# Fitting a helical minibinder to a GrpB family protein

The target is a bacterial protein of the GrpB family, GrpB for short. The site spans several strands and their neighbouring helices and loops, mixing hydrophobic side chains with histidines and positive charges.

Target sequence: MHIHHIGSTSIPGMSAKPVIDILIEVNDLGSAARFEKGMKMLGYESKGENGIPGRRFFQKGGRKRTHHVHLYESGHPDIRRHLAFRDYLISHPERAEEYAALKMKLAEMFPLDMAGYVDGKNGWIKETERLAEQWEKAGEDR

The binder has 72 residues and meets GrpB mostly through its second helix.

Starting sequence: MDEFKLNFVISRLKITYQELKRIAEIMKKNKDKDINEEAEKKIEEILKRHRLELEAYKDILQVAEEIENEDN

This is the structural model for those sequences.
């Protein structure tokens, strides 16, 4: 089992909502039901796949969310996607500053519209995921 | 706590320490009250994030240990 801190709170100096994203990688999902039971006993709400096939998604904190936990089996493409995004922004401070500035701008534009705020970030996030993937492939070829 | 879990916790603590150390250096060099108030807010955010991160790791490792014990 491997545990990774991911998302905006995993990037040093990044301004973010205090919601911690944790990615768990397991060899197989054979124990997933027991994992779900244990997480529920600790106050997590199980959300199933929550839009991503092959993911088990958990939330803690109710309306005032504090944690998101993402459980994947090894080989799931979202594992590399999340880790590459994190590592790219850690290695590229100017790109990370663009993200912080974008979030500030969107908060001013959509102060009461969470959907507009999230949608405004989506294009930038997808482009950065593409760059992060290319960056990691270039590192493998060096 | 095995060697893997200990080394993992230590690495997370080192990251938090470097962030706080950078902010402390900024505060030492600046006389501006507004900059120091902003730095104090950053410190509080870093500490809150660190506390929540450790809570998540504790929860996950507890569940994993319980599953392992059930298999024995």
């Amino acid at each position: 089992m491997h545990i990774h801190h991911i998302g905006s709170t995993s990037i040093p100096g990044m301004s973010a909502k205090p919601v911690i994203d944790i990615l768990i990688e397991v060899n197989d999902l054979g124990s997933a039901a027991r994992f779900e039971k244990g997480m529920k006993m600790l106050g997590y709400e199980s959300k199933g796949e929550n839009g991503i096939p092959g993911r088990r998604f958990f939330q803690k904190g109710g309306r005032k969310r504090t944690h998101h936990v993402h459980l994947y089996e090894s080989g799931h493409p979202d594992i590399r996607r999340h880790l590459a995004f994190r590592d790219y922004l850690i290695s590229h401070p100017e790109r990370a500053e663009e993200y912080a500035a974008l979030k500030m701008k969107l908060a001013e534009m959509f102060p009461l519209d969470m959907a507009g705020y999230v949608d405004g970030k989506n294009g930038w996030i997808k482009e950065t995921e593409r760059l992060a993937e290319q960056w990691e492939k270039a590192g493998e070829d060096r | 706590m095995d060697e893997f879990k200990l080394n993992f916790v230590i690495s997370r603590l080192k990251i938090t320490y470097q962030e706080l150390k950078r902010i402390a250096e900024i505060m030492k060099k600046n006389k501006d009250k507004d900059i120091n108030e902003e730095a104090e807010k950053k410190i509080e955010e870093i500490l809150k994030r660190h506390r929540l991160e450790l809570e998540a790791y504790k929860d996950i490792l507890q569940v994993a240990e319980e599953i392992e014990n059930e298999d024995n």

All structures and binding outcomes here are computed predictions, not experimental findings. Each step mutates the best design so far, called the template. Target residues are labelled as GrpB's; all others belong to the binder.

## Step 1: Lys48 and Arg51

Helix 2 gets tyrosine in place of Lys48, which touches GrpB's Pro18, and glutamate in place of Arg51, which has no steady partner. Is this version a better binder than the template?

Prediction: No, they are on par, and the template stays.

Tyr48 still meets GrpB's Pro18 and Glu51 stays free. A ring and lysine's carbon chain apparently serve similarly here.

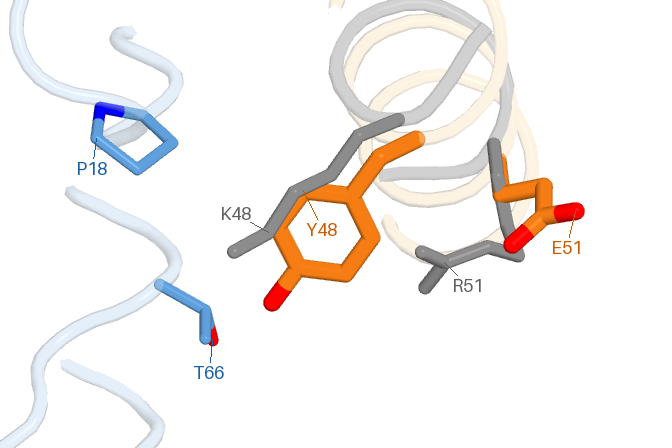
Tyr48 and Glu51 with GrpB's Pro18 and Thr66; old side chains are gray, new ones orange and target residues blue. Throughout, dashed lines are the polar contacts of just the one model drawn; some don't hold up in repeat predictions, and the text doesn't count them.

## Step 2: Leu52 and Tyr57

Leu52 nestles against GrpB's Ile20, Thr66 and His67, its backbone hydrogen-bonding to that histidine. Tyr57 rests on GrpB's Ile3. Does methionine in place of Leu52, with isoleucine in place of Tyr57, hurt or help binding?

Prediction: It hurts badly.

No reliable binding arrangement emerges. Both replacements are hydrophobic, so shape may matter on these strands, though either could be responsible.

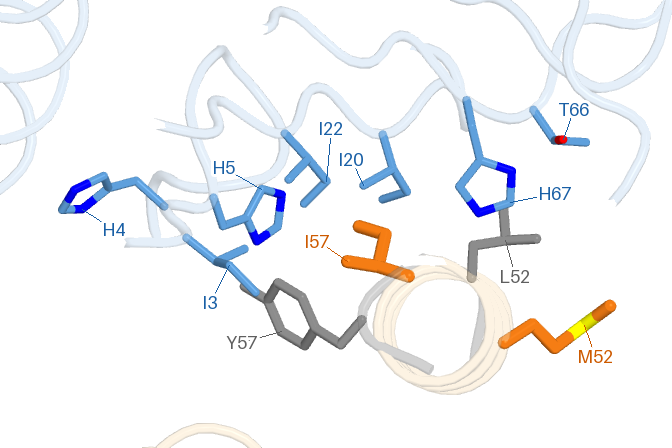
Met52 and Ile57, overlaid on the template's pose, with GrpB's Ile3, Ile20 and His67.

## Step 3: Glu19 and Asp59

Glu19, in helix 1, touches GrpB's Pro12 and hydrogen-bonds to its Gly13 backbone. Asp59, in helix 2, touches GrpB's Leu42, hydrogen-bonds to its Tyr44 and forms a salt bridge with its Lys60. Does glutamine in place of Glu19, with glutamate in place of Asp59, help or hurt?

Prediction: It hurts, by a wide margin.

The binder cannot be placed with confidence. Glutamate keeps aspartate's charge, but its extra carbon may misalign the polar contacts; Gln19's share is unknown.

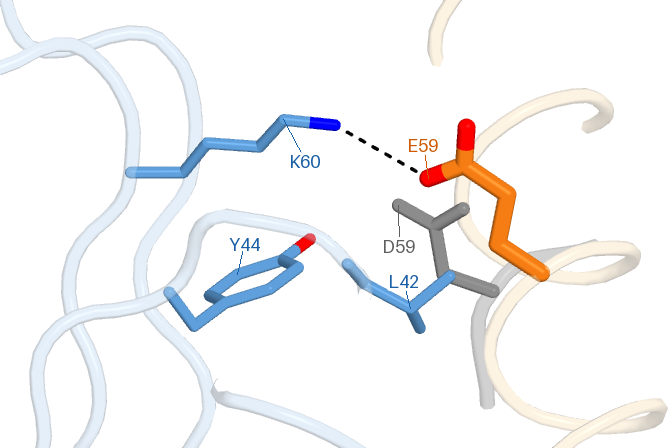
Glutamate in place of Asp59, with GrpB's Leu42, Tyr44 and Lys60.

## Step 4: Asp2, Glu55 and Gln62

This step puts asparagine in place of Asp2, isoleucine in place of Glu55 and serine in place of Gln62. Asp2 is a free loop residue, Glu55 pairs with GrpB's Lys60 and touches its His67, and Gln62 meets its Leu42. What is the expected effect?

Prediction: Essentially none, so the template stays.

Ile55 loses the salt bridge but still touches GrpB's His67, while Ser62 only grazes its Leu42. That bridge appears dispensable.

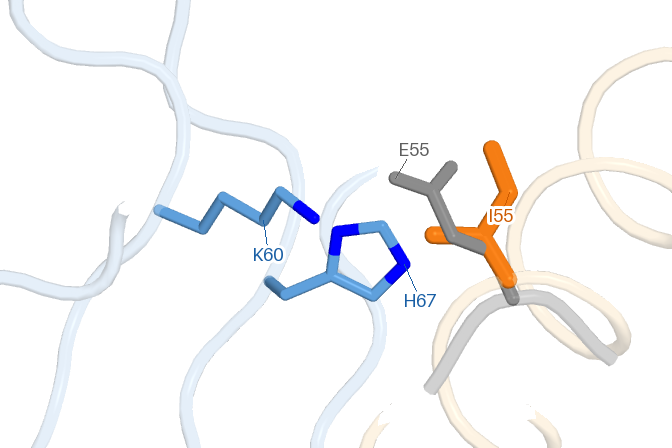
Isoleucine in place of Glu55, with GrpB's Lys60 and His67.

## Step 5: Phe8 and Glu45

Phe8, in helix 1, leans on GrpB's Ile3; Glu45, in helix 2, has no lasting contact. Does isoleucine in place of Phe8, with tyrosine in place of Glu45, make the binder stick better?

Prediction: Yes, binding improves, and both mutations enter the template.

Ile8 loses touch, but Tyr45 settles on GrpB's Pro18 and Arg49 reaches its His5. Aromatic rings stack well against proline, which may explain the gain, though neither mutation is tested alone.

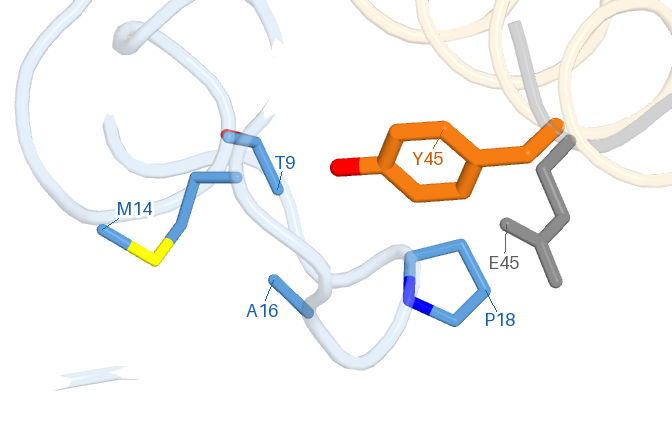
Tyrosine in place of Glu45, with GrpB's Thr9, Met14, Ala16 and Pro18.

## Step 6: Phe4 and Glu70

Next comes tyrosine in place of Phe4, which has no steady partner, and glutamine in place of Glu70, which forms a salt bridge with GrpB's Arg34. Is this a better binder than the template?

Prediction: No, they are level, and neither mutation is kept.

Tyr4 only brushes GrpB's Met1, and Gln70 its Arg34. Asp71 also pairs with that arginine, perhaps cushioning the loss.

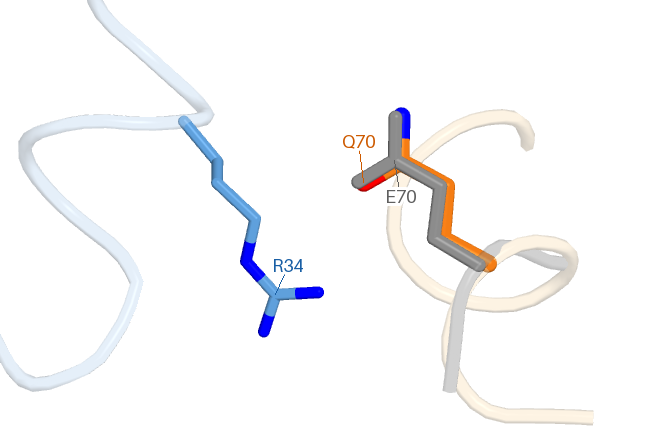
Glutamine in place of Glu70, with GrpB's Arg34.

## Step 7: Leu52 and Leu61

Leu52 now touches GrpB's Pro18 as well as its Ile20, Thr66 and His67; Leu61 lies against its Ile3. Does lysine in place of Leu52, with phenylalanine in place of Leu61, hurt or help?

Prediction: It hurts severely.

No convincing complex results. Partly burying lysine's charge is plausibly costly, although the bulkier Phe61 could contribute.

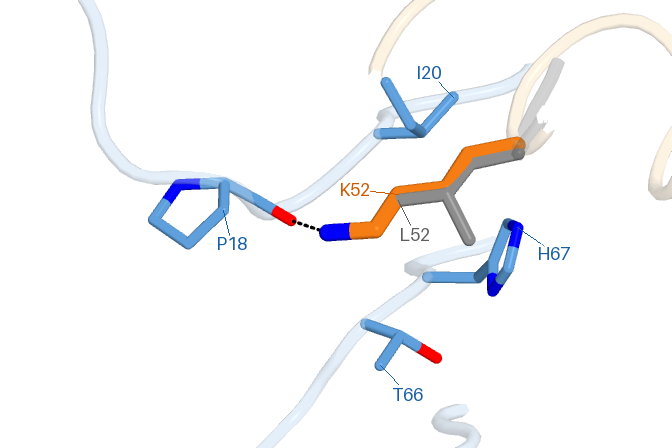
Lysine in place of Leu52, with GrpB's Pro18, Ile20, Thr66 and His67.

## Step 8: Leu52, Glu53 and Ala56

Beside Leu52's cluster of contacts, Glu53 hydrogen-bonds to GrpB's His5 and Ala56 sits against its Ile22. Do phenylalanine in place of Leu52, aspartate in place of Glu53 and lysine in place of Ala56 help or hurt?

Prediction: They hurt greatly.

The binder's position becomes uncertain. Two larger side chains may crowd the strands, while the shorter aspartate may fall short of its partner.

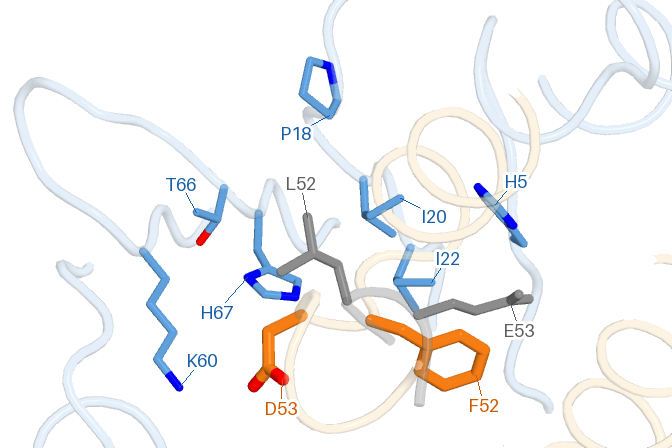
Phe52 and Asp53, overlaid on the template's pose, with GrpB's His5, Ile20 and His67.

## Step 9: Tyr45, Asp59 and Ile60

Tyr45 covers GrpB's Pro18, Asp59 links its Tyr44 and Lys60, and Ile60 sits among its Ile3, Ile22, Ile24 and Val69. What should we expect from lysine in place of Tyr45, valine in place of Asp59 and glutamine in place of Ile60?

Prediction: Sharply diminished binding.

No dependable pose appears. Valine cannot make aspartate's polar bonds, and glutamine brings an amide to a hydrophobic patch. Either mismatch, or the missing ring, could matter.

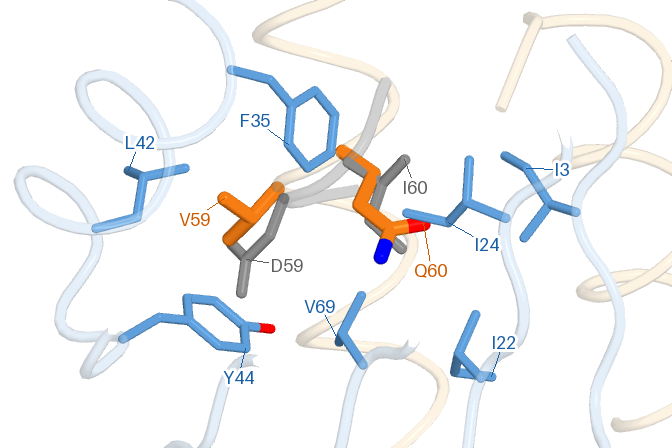
Val59 and Gln60, overlaid on the template's pose, with GrpB's Ile3, Ile22, Tyr44 and Val69.

## Step 10: Tyr45 and Leu52

Both residues touch GrpB's Pro18, with Leu52 also reaching the strands. Does leucine in place of Tyr45, with glutamine in place of Leu52, make the binder stick better?

Prediction: No, binding gets worse.

Leu45 makes no steady contact. Gln52 adds hydrogen bonds to GrpB's backbone at Pro18 and Thr66, but Lys48 leaves that proline and Glu53 loses its bond to GrpB's His5. The new bonds probably fail to repay the lost packing and the cost of stripping water from an amide.

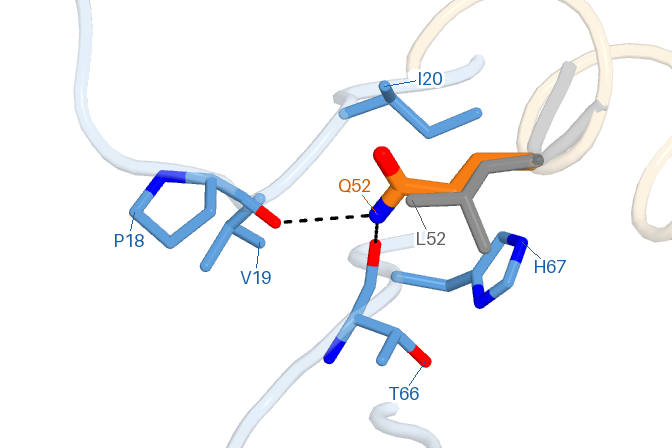
Glutamine in place of Leu52, with GrpB's Pro18, Ile20, Thr66 and His67.

## Step 11: Glu19, Leu52 and Glu55

This version has aspartate in place of Glu19, tyrosine in place of Leu52 and serine in place of Glu55. Glu19 meets GrpB's Pro12 and Gly13, while the other two share its His67. Is it a better binder than the template?

Prediction: No, it is a far poorer one.

Its placement is unresolved. Every variant replacing Leu52 fares worse, suggesting that leucine's shape and hydrophobicity suit this spot, although each carries other mutations.

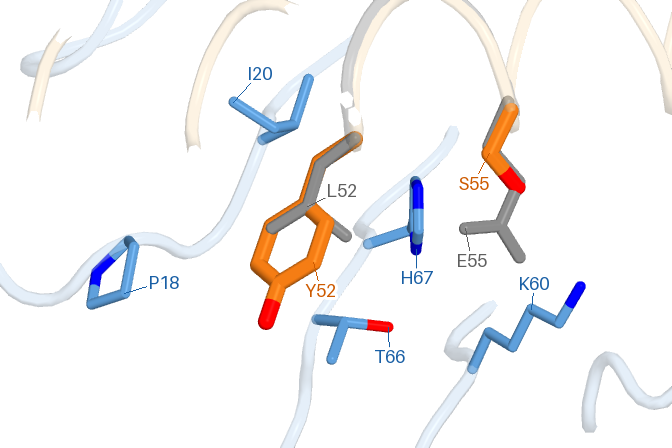
Tyr52 and Ser55, with GrpB's Pro18, Ile20, Lys60 and His67.

## Step 12: Ala56, Asp59 and Glu70

Ala56 faces GrpB's Ile22, Asp59 its Tyr44 and Lys60, and Glu70 its Arg34. Do isoleucine in place of Ala56, glutamate in place of Asp59 and lysine in place of Glu70 hurt or help?

Prediction: They hurt heavily.

Without a trustworthy pose, the causes are guesses: crowding at position 56, an overlong acid at 59, or repulsion between Lys70 and GrpB's Arg34.

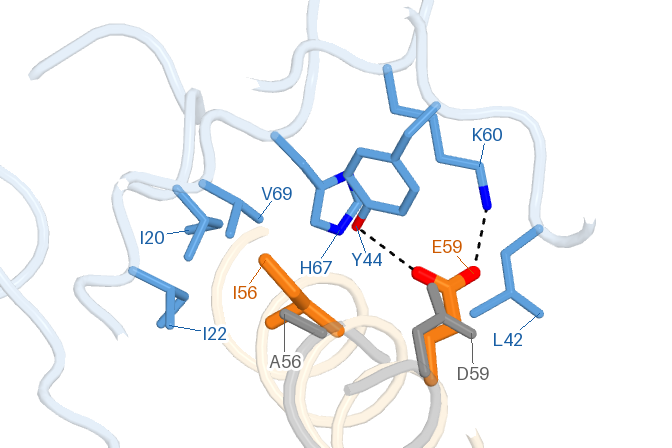
Ile56 and Glu59, with GrpB's Ile22, Tyr44 and Lys60.

## Step 13: Glu19 and Leu61

Glu19 holds GrpB's loop at Pro12 and Gly13, and Leu61 touches its Ile3. Does leucine in place of Glu19, with methionine in place of Leu61, help or hurt?

Prediction: Neither, so the template stays.

Both positions lose steady contact, while Tyr45 gains a hydrogen bond to GrpB's Ala16 backbone and Tyr57 reaches its Ile22. The lost contacts may be minor, or offset by these gains.

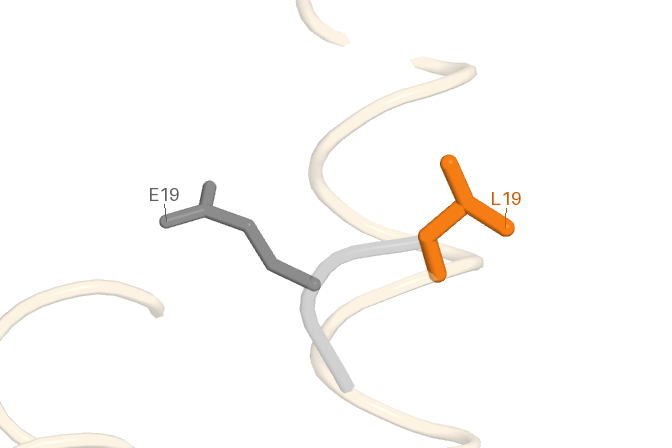
Leucine in place of Glu19, with the template overlaid on the variant's pose and no target residue near enough to draw.

## Step 14: Val63 and Ile67

Late in helix 2, Val63 lies against GrpB's Phe35, Gly38 and Met39, and Ile67 against its Ser31, Arg34 and Phe35. What is the expected effect of tyrosine in place of Val63 and aspartate in place of Ile67?

Prediction: Much weaker binding.

No clear docking emerges. Tyrosine may be too large where the helices meet, and aspartate is probably a poor neighbour for GrpB's Phe35.

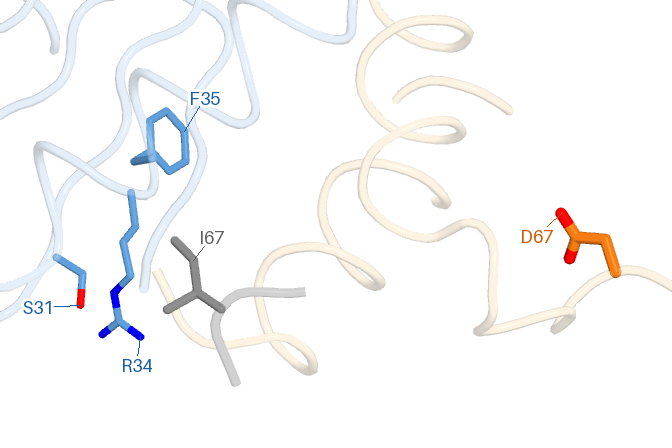
Aspartate in place of Ile67, overlaid on the template's pose, with GrpB's Ser31, Arg34 and Phe35.

## Step 15: Arg12 and Lys42

Arg12, in helix 1, now only skims GrpB's His5; Lys42, in helix 2, has no steady partner. Does lysine in place of Arg12, with arginine in place of Lys42, make the binder stick better?

Prediction: Yes, binding improves, and this becomes the template.

Lys12 stays free, Arg42 meets GrpB's Gly13, and Tyr57 gains a hydrogen bond to its Ile3 backbone. Charge is unchanged, so arginine's longer reach toward the loop may help, though the pair is not separated.

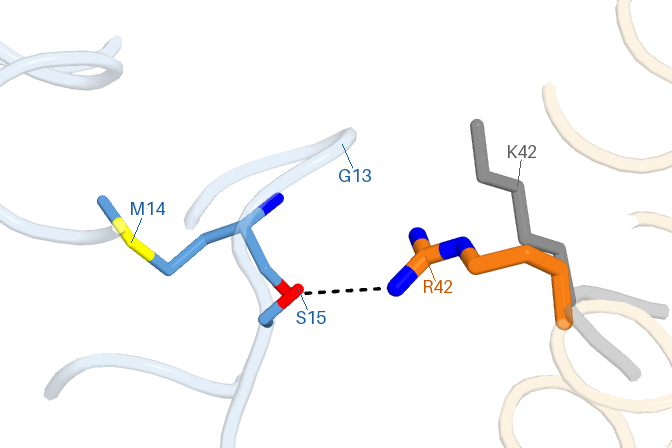
Arginine in place of Lys42, with GrpB's Gly13, Met14 and Ser15.

## Step 16: Glu53, Glu55 and Ile67

Glu53 bonds to GrpB's His5, Glu55 pairs with its Lys60, and Ile67 touches its Ser31, Arg34 and Phe35. With leucine in place of Glu53, isoleucine in place of Glu55 and methionine in place of Ile67, is the binder better than the template?

Prediction: Yes, it is the better binder, and all three are kept.

Leu53 lies against GrpB's His5 and Ile20, and Ile55 against its His67. Met67 touches GrpB's Arg34 and Phe35, its own backbone hydrogen-bonding to the arginine. Arg49 loses some contacts and Tyr57 its new bond, but added hydrophobic packing plausibly outweighs this. No single mutation can take the credit.

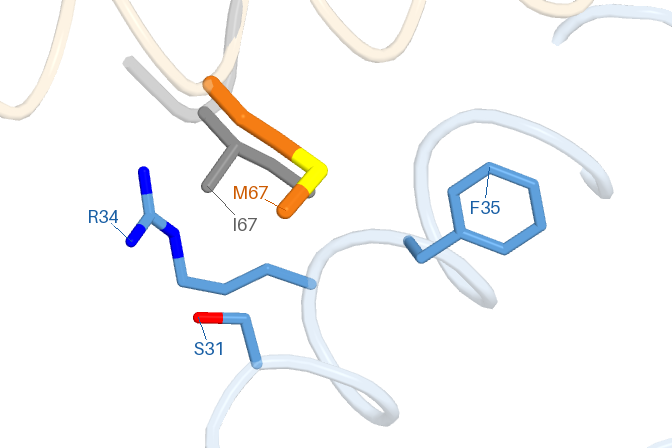
Methionine in place of Ile67, with GrpB's Ser31, Arg34 and Phe35.

## What GrpB wants from a binder

The best design combines steps 5, 15 and 16. It has a confidently modelled interface and is predicted to bind far better than the start.

Final sequence: MDEFKLNIVISKLKITYQELKRIAEIMKKNKDKDINEEAEKRIEYILKRHRLLLIAYKDILQVAEEMENEDN

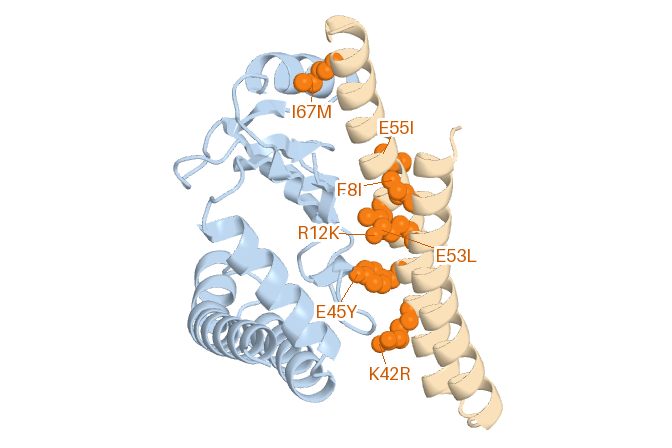
The final complex, with GrpB pale blue, the binder pale orange and side chains changed from the start as orange spheres.

The predictions favor an interface carried by helix 2: leucine at 52, a small residue at 56 and isoleucine at 60 against GrpB's strands, with aspartate at 59 for its Tyr44 and Lys60. Compact Val63 and hydrophobic Met67 cover GrpB's Phe35. Favored combinations also include tyrosine at 45 and hydrophobic side chains at 53 and 55. Arg42 is retained, though its contact does not persist in the final model.

Helix 1 contacts and the salt bridges from positions 55 and 70 look negotiable. The predictions argue against replacing Leu52 or Asp59, adding bulk at 56 or 63, and putting polar groups at 60 or 67, with the caution that every lesson comes from mutations made together.